# A helical minibinder on the sheet and loops of a Sulfurifustis lipoprotein

The binder covered a patch of strands and loops on Lipoprotein transmembrane, from Sulfurifustis variabilis. This surface mixed exposed tryptophans and leucines with positively charged arginines, and two helices of the 87-residue minibinder lay across it.

Target sequence: MGLGSRTSIVALAVFVCTPAWAQDIEGVHVPDAVLLDGTRLVLNGAGVRRHYFFDVYVAALYLTRQADTPEAAMAAPMPKRIRLHLLRDVAAEDMVNESLERFRANASETAYAQLCDRVEAFRSAFPDLRAGDEASVDLVPEGTEIWVNGWLLTEIPGEDFQEAVLKVWLGDGAADQRLKQAMLGRW

Starting binder: SDEAVKAMKSQLYDAAKEFENKMLYLLKNGKLSEEKFDKMIDQLADFFAEEIEEFAEKYGNEEDVKELKEYADEQFEYLKEVYKENQ

The binder's first helix ran from the target's Trp21 and Pro31, past Arg81, to Trp147 and Leu152. Its second helix crossed the target's Ala33 to Leu35 and Arg40.

All structures and changes in binding described here came from computation, not experiment. Each step applied one or more swaps to the baseline, the best design up to that point.

## The His29 loop and the second helix

The first step changed binder Gln11 to Asp, and predicted affinity rose. The glutamine had rested on the target's Pro31 and hydrogen-bonded to the backbone of Asp32. In a shifted pose, the aspartate stayed against Pro31 and bonded to His29 instead. A short carboxylate is a good acceptor for a histidine's hydrogen, which may explain the gain. This design became the baseline.

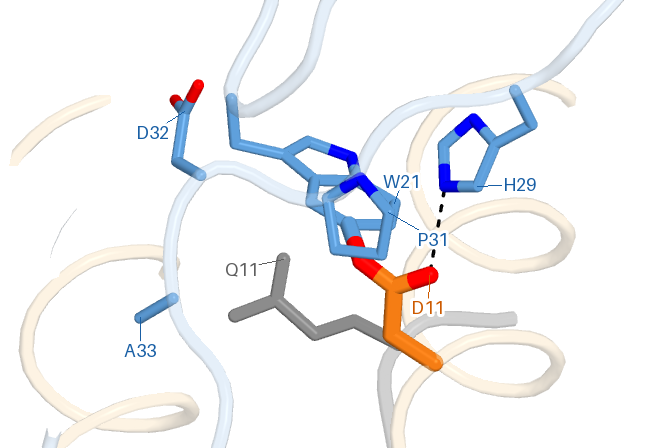
Gln11 to Asp near the target's His29, Pro31 and Asp32, with the old side chain in gray, the new one in orange and target residues in blue. Only one of the repeated predictions is pictured each time, with dashes for its possible hydrogen bonds; the text follows the consensus of the predictions, so the two can differ.

Swapping binder Lys39 to Phe sent computed binding down. Neither side chain made a lasting contact with the target, so the contacts did not explain the loss. The lysine stayed.

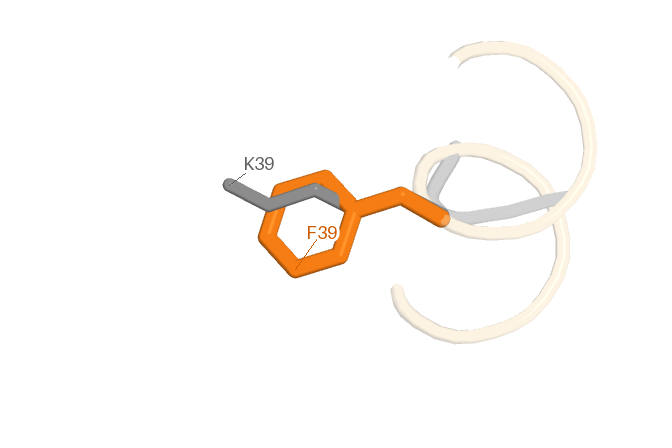
Lys39 to Phe, with no target residue near enough to be drawn.

## Arg81 and the Trp21 edge

Binder Glu18 to Val was predicted to weaken binding sharply. The glutamate had formed a salt bridge with the target's Arg81, which valine only grazed. A small nonpolar side chain cannot balance an arginine's charge, and the size of the loss suggested that this pair anchored the first helix. Glu18 was retained.

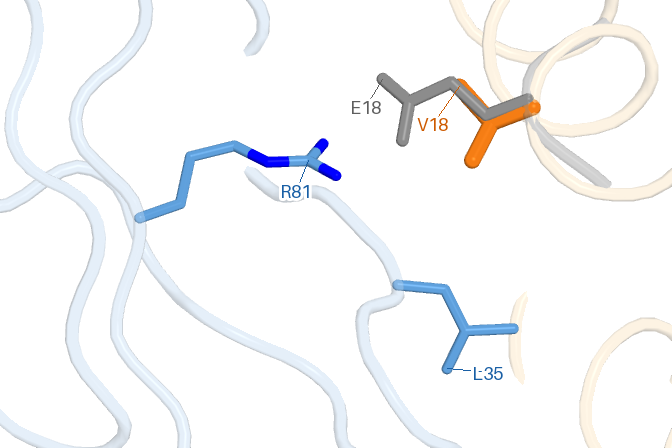
Glu18 to Val beside the target's Leu35 and Arg81.

The next step combined Ala4 to Trp, Tyr25 to Trp and Tyr59 to Met in the binder, and predicted affinity held level. Where alanine had hardly reached the target, Trp4 lay against its Pro19 and Trp21, but Met59 gave up the tyrosine's contact with that same tryptophan. Binder Trp25 still covered the target's Leu152, without the hydrogen bond to Glu155. Gains and losses may have cancelled, and the baseline stood.

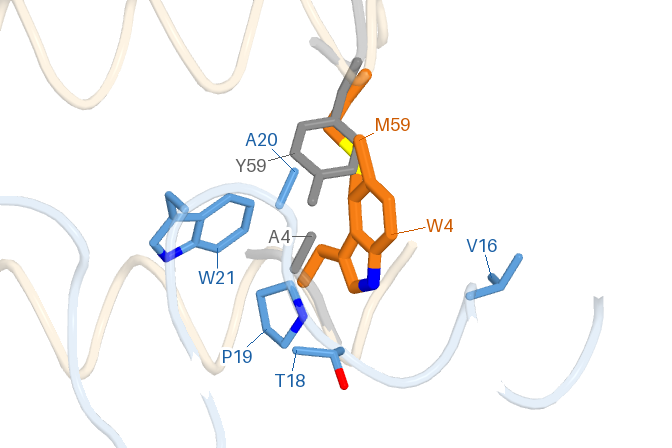
Ala4 to Trp and Tyr59 to Met near the target's Pro19, Ala20 and Trp21.

## Arg40 and the strand faces

With binder Glu51 to Gln, Glu54 to Arg and Lys58 to Asn, computed binding was essentially unchanged. Both glutamates had formed salt bridges with the target's Arg40. Gln51 now hydrogen-bonded to Arg40 and Asp32, while Arg54 paired with Asp32 at the price of sitting near the like-charged Arg40. Position 58 remained peripheral. The new polar contacts apparently made up for the old ones, but the swaps were not kept.

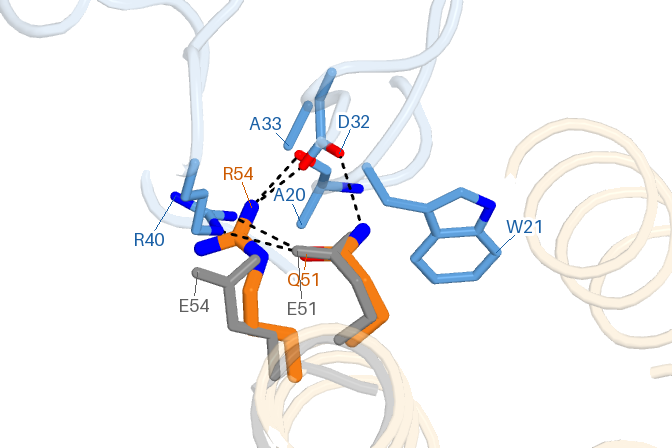
Glu51 to Gln and Glu54 to Arg around the target's Asp32 and Arg40.

Predicted affinity fell steeply when binder Tyr25 to Phe, Phe47 to Ala and Glu54 to His were made together. Phe47 had spread over the target's Ala33, Val34, Leu35 and Arg40, whereas alanine reached only Leu35 and Gly38. His54 lost the salt bridge to Arg40, and Phe25 stayed on Leu152 without bonding to Glu155. The binder also moved, pulling its Asp11 off the target's His29 and Pro31. Removing the broad Phe47 ring was a plausible cause, though it was never tested alone. The set was discarded.

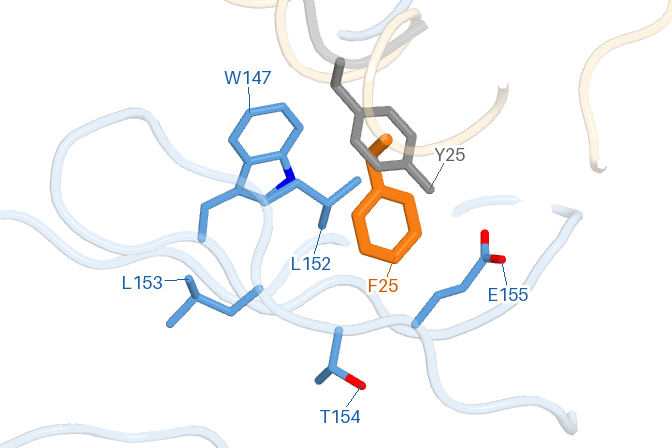
Tyr25 to Phe among the target's Trp147, Leu152, Thr154 and Glu155.

Shortening binder Glu51 to Asp made no real difference to computed binding. The salt bridge with the target's Arg40 survived, presumably because the long, flexible arginine could meet either acid. The baseline kept its glutamate.

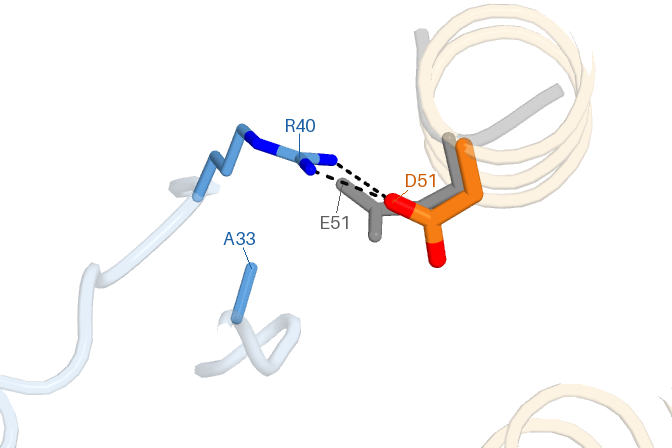
Glu51 to Asp next to the target's Ala33 and Arg40.

## Along the first helix, from Pro31 to Leu152

Binder Asp11 to Trp, Asn21 to Val and Tyr59 to Leu together drove computed binding far down. Trp11 leaned on the target's Trp21 and Pro31 but made no hydrogen bond to His29. Val21 added the target's Trp147 to the asparagine's contact with Gly150, and Leu59 let go of the target's Trp21. The added nonpolar contact evidently did not repay what was lost, and none of the three was adopted.

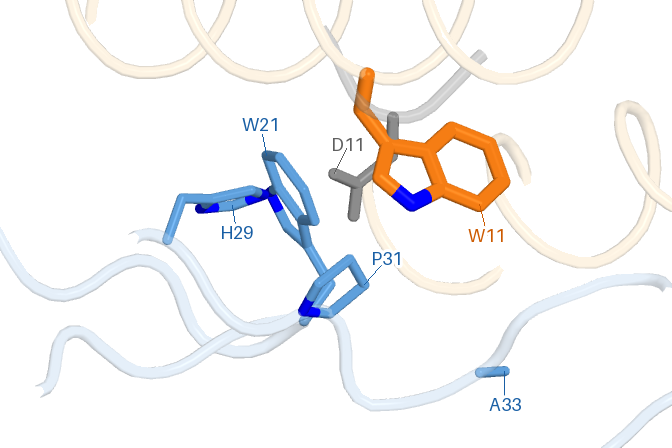
Asp11 to Trp near the target's Trp21, His29 and Pro31.

After binder Tyr25 to Leu, predicted affinity stayed about where it was. Leucine lost the hydrogen bond to the target's Glu155 but nestled against Trp147 and Leu152. This suggested that nonpolar coverage could serve here without a hydroxyl or a ring. With nothing gained, Tyr25 remained.

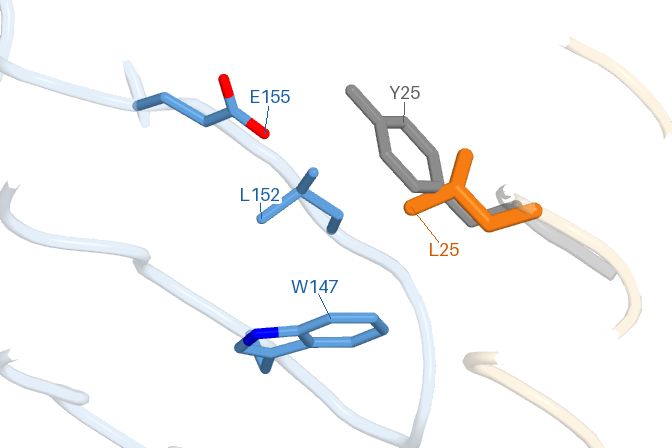
Tyr25 to Leu beside the target's Trp147, Leu152 and Glu155.

A step with binder Asp11 to Tyr, Glu18 to Trp and Lys58 to Ile was predicted to weaken binding. Tyr11 traded the bond to the target's His29 for one to the Ala33 backbone and touched Trp21 and Pro31. Trp18 lay across the target's Arg81, Ser136 and Trp147 in place of the salt bridge, while Ile58 stayed marginal. Binder Glu54 also lost its bridge to Arg40. The rings' broad contact may have offset only part of the lost polar pairing, and the baseline was unchanged.

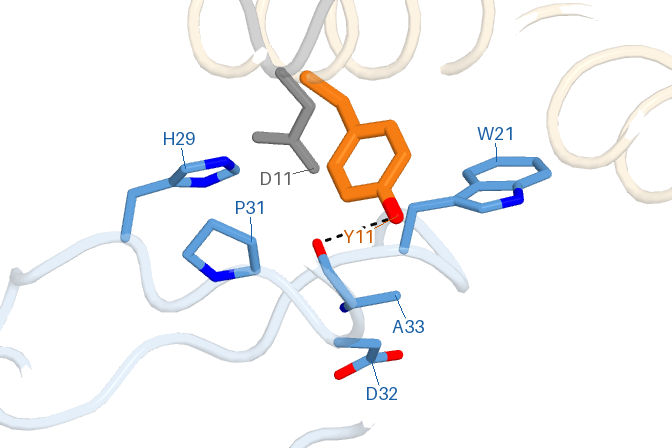
Asp11 to Tyr near the target's Trp21, His29, Pro31 and Ala33.

Computed binding went down with binder Met8 to Ser, Asp11 to Glu and Glu50 to Asp. Position 8 had no stable contact before or after. In a shifted pose, Glu11 still bonded to the target's His29 and touched Pro31, but Asp50 no longer formed a salt bridge with Arg40. Shorter reach at position 50 or extra length at position 11 could have been responsible. These swaps were dropped.

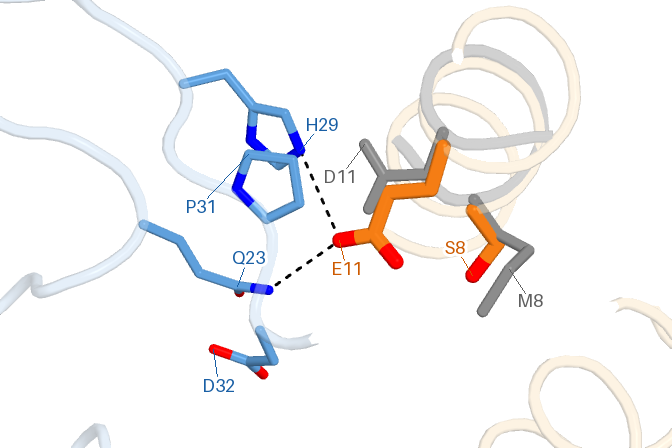
Asp11 to Glu and Met8 to Ser near the target's His29, Pro31 and Asp32, with the old binder laid onto the new pose.

## Trp147 and its neighbors

For binder Ala4 to Leu, Glu18 to Ala and Lys22 to Ile, predicted affinity dropped a long way. The variant could not be placed reliably on the target, so its contacts were unknown. In the baseline, Ala4 had only brushed the target's Trp21, Glu18 had paired with Arg81, and Lys22 had paired with Glu145 while lying on Trp147. Removing both charged partners probably contributed, and the variant was set aside.

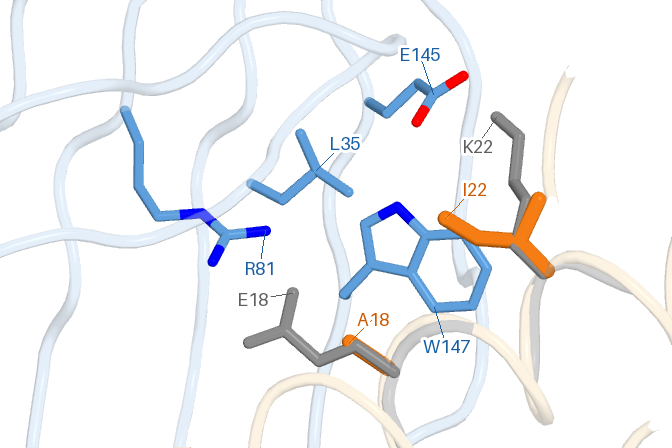
Lys22 to Ile and Glu18 to Ala near the target's Arg81, Glu145 and Trp147, with the variant laid onto the earlier design's pose.

Binder Asp11 to Ser, Lys22 to Gly and Lys58 to Arg were predicted to weaken binding greatly. Ser11 still hydrogen-bonded to the target's His29, though it left Pro31, and Arg58 reached Ala20. Gly22 lost the bridge to the target's Glu145 and nearly all contact with Trp147. Glycine also tends to destabilize helices, making it a reasonable but unproven suspect. The baseline again stood.

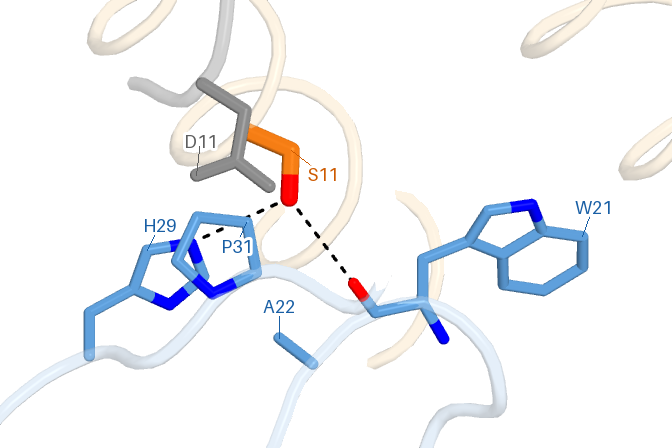
Asp11 to Ser near the target's Trp21, His29 and Pro31.

## The rim of the interface

When binder Ala7 to Ser, Asn21 to Leu and Glu50 to Gln were combined, computed binding went up. Each site seemed to lose contact: Ser7 left the target's Trp21, Leu21 only skimmed Asn149 and Gly150, and Gln50 rested on Arg40 without a salt bridge.

The pose shifted, however. Binder Ser10 met the target's His29, and binder Asp11 gained a hydrogen bond to the Asp32 backbone despite the nearby like charge. Meanwhile, binder Lys22 and Tyr25 lost their polar links to the target's Glu145 and Glu155. Better seating on the His29 loop may have produced the gain, but no single swap could be credited. All three entered the baseline.

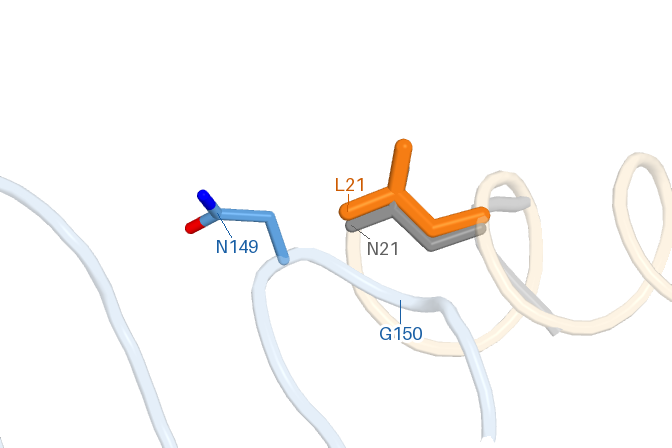
Asn21 to Leu beside the target's Asn149 and Gly150, with the old binder laid onto the new pose.

Reversing a charge with binder Lys6 to Glu left predicted affinity flat. Neither residue engaged the target consistently, which fitted the lack of effect, and Lys6 stayed.

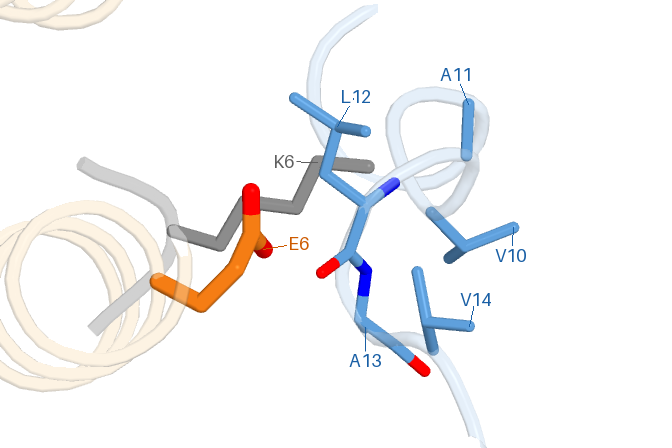
Lys6 to Glu with the target's stretch from Val10 to Val14.

## Arg81 and the Gly150 turn

Binder Glu18 to Asp had no appreciable effect on computed binding. The shorter acid still formed the salt bridge with the target's Arg81. Set beside the valine result, this suggested that charge mattered more than length. Glu18 remained in the baseline.

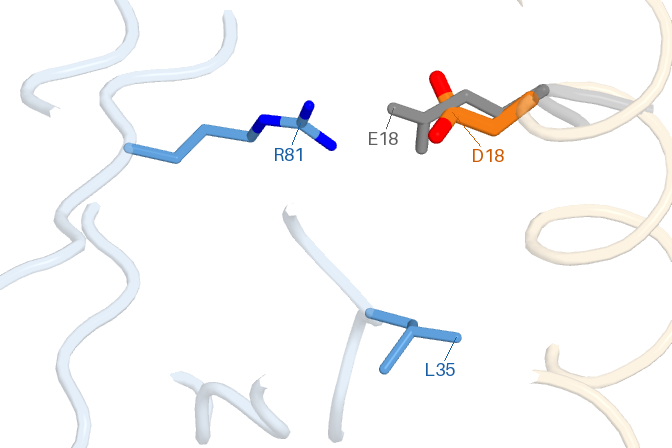
Glu18 to Asp beside the target's Leu35 and Arg81.

Predicted affinity fell heavily with binder Glu18 to Leu, Leu21 to Asn and Glu51 to Asp. Leu18 scarcely touched the target's Arg81, although Asn21 bonded to the Gly150 backbone and Asp51 kept the bridge to Arg40. The pose moved, and binder Ser10, Asp11 and Asp14 each lost a contact with the target's His29 loop. Since Asp51 had been tolerated alone and Val18 had not, the missing acid at position 18 was the likeliest cause. Nothing was carried forward.

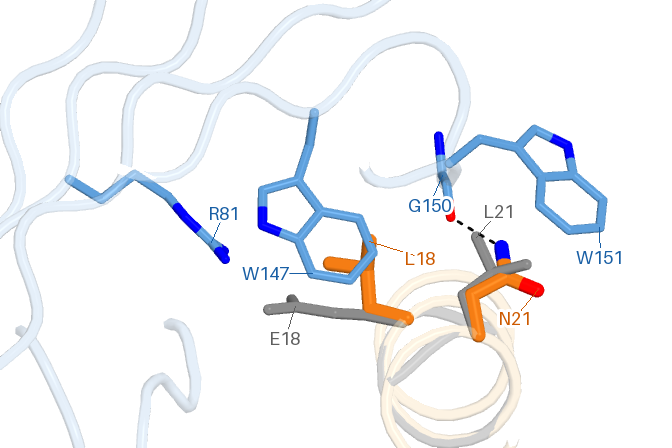
Leu21 to Asn and Glu18 to Leu near the target's Arg81, Trp147 and Gly150, with the old binder laid onto the new pose.

Binder Ser10 to Phe, Tyr25 to Glu and Glu54 to Met lowered computed binding. In an altered pose, Phe10 kept contact with the target's His29 and added Trp21, while Met54 lay against Arg40 without a salt bridge. Glu25 largely withdrew from the target's Trp147, Trp151 and Leu152, which tyrosine had covered. A charged side chain probably suited that nonpolar patch poorly, though the other swaps may have shared in the loss. The baseline was retained.

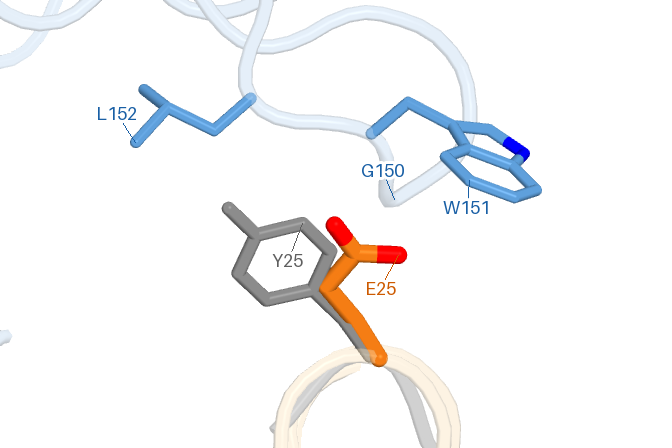
Tyr25 to Glu near the target's Gly150, Trp151 and Leu152, with the old binder laid onto the new pose.

## What the predictions favored on this surface

The best design carried Ala7 to Ser, Gln11 to Asp, Asn21 to Leu and Glu50 to Gln. Its predicted affinity was far above that of the start, and its interface was modelled with confidence.

Final binder: SDEAVKSMKSDLYDAAKEFELKMLYLLKNGKLSEEKFDKMIDQLADFFAQEIEEFAEKYGNEEDVKELKEYADEQFEYLKEVYKENQ

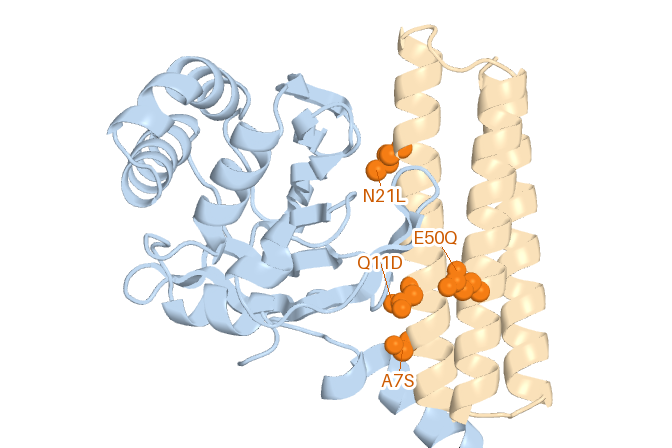
The whole final complex, with the target in pale blue, the binder in pale orange and side chains that differ from the start as orange spheres.

Most clearly, the predictions favored an acid, Glu or Asp, at binder position 18 facing the target's Arg81. They also favored Asp at position 11, bonded to the target's His29 loop. Nearby, binder Ser10 touched His29 and binder Asp14 paired with the target's Arg83, although position 14 was never varied.

The nonpolar patches appeared to want substantial side chains: Phe at binder position 47 over the target's Ala33 to Leu35, Tyr or Leu at position 25 over Leu152, and the long chain of Lys22 along Trp147. The evidence for positions 22 and 47 came only from combined swaps. The target's Arg40 was more accommodating, accepting a mix of acids and amides from binder positions 50, 51 and 54.

The predictions argued most firmly against a nonpolar residue at binder position 18. With less certainty, they also disfavored large rings at position 11, a charge at position 25, and cutting Lys22 or Phe47 down to a small residue.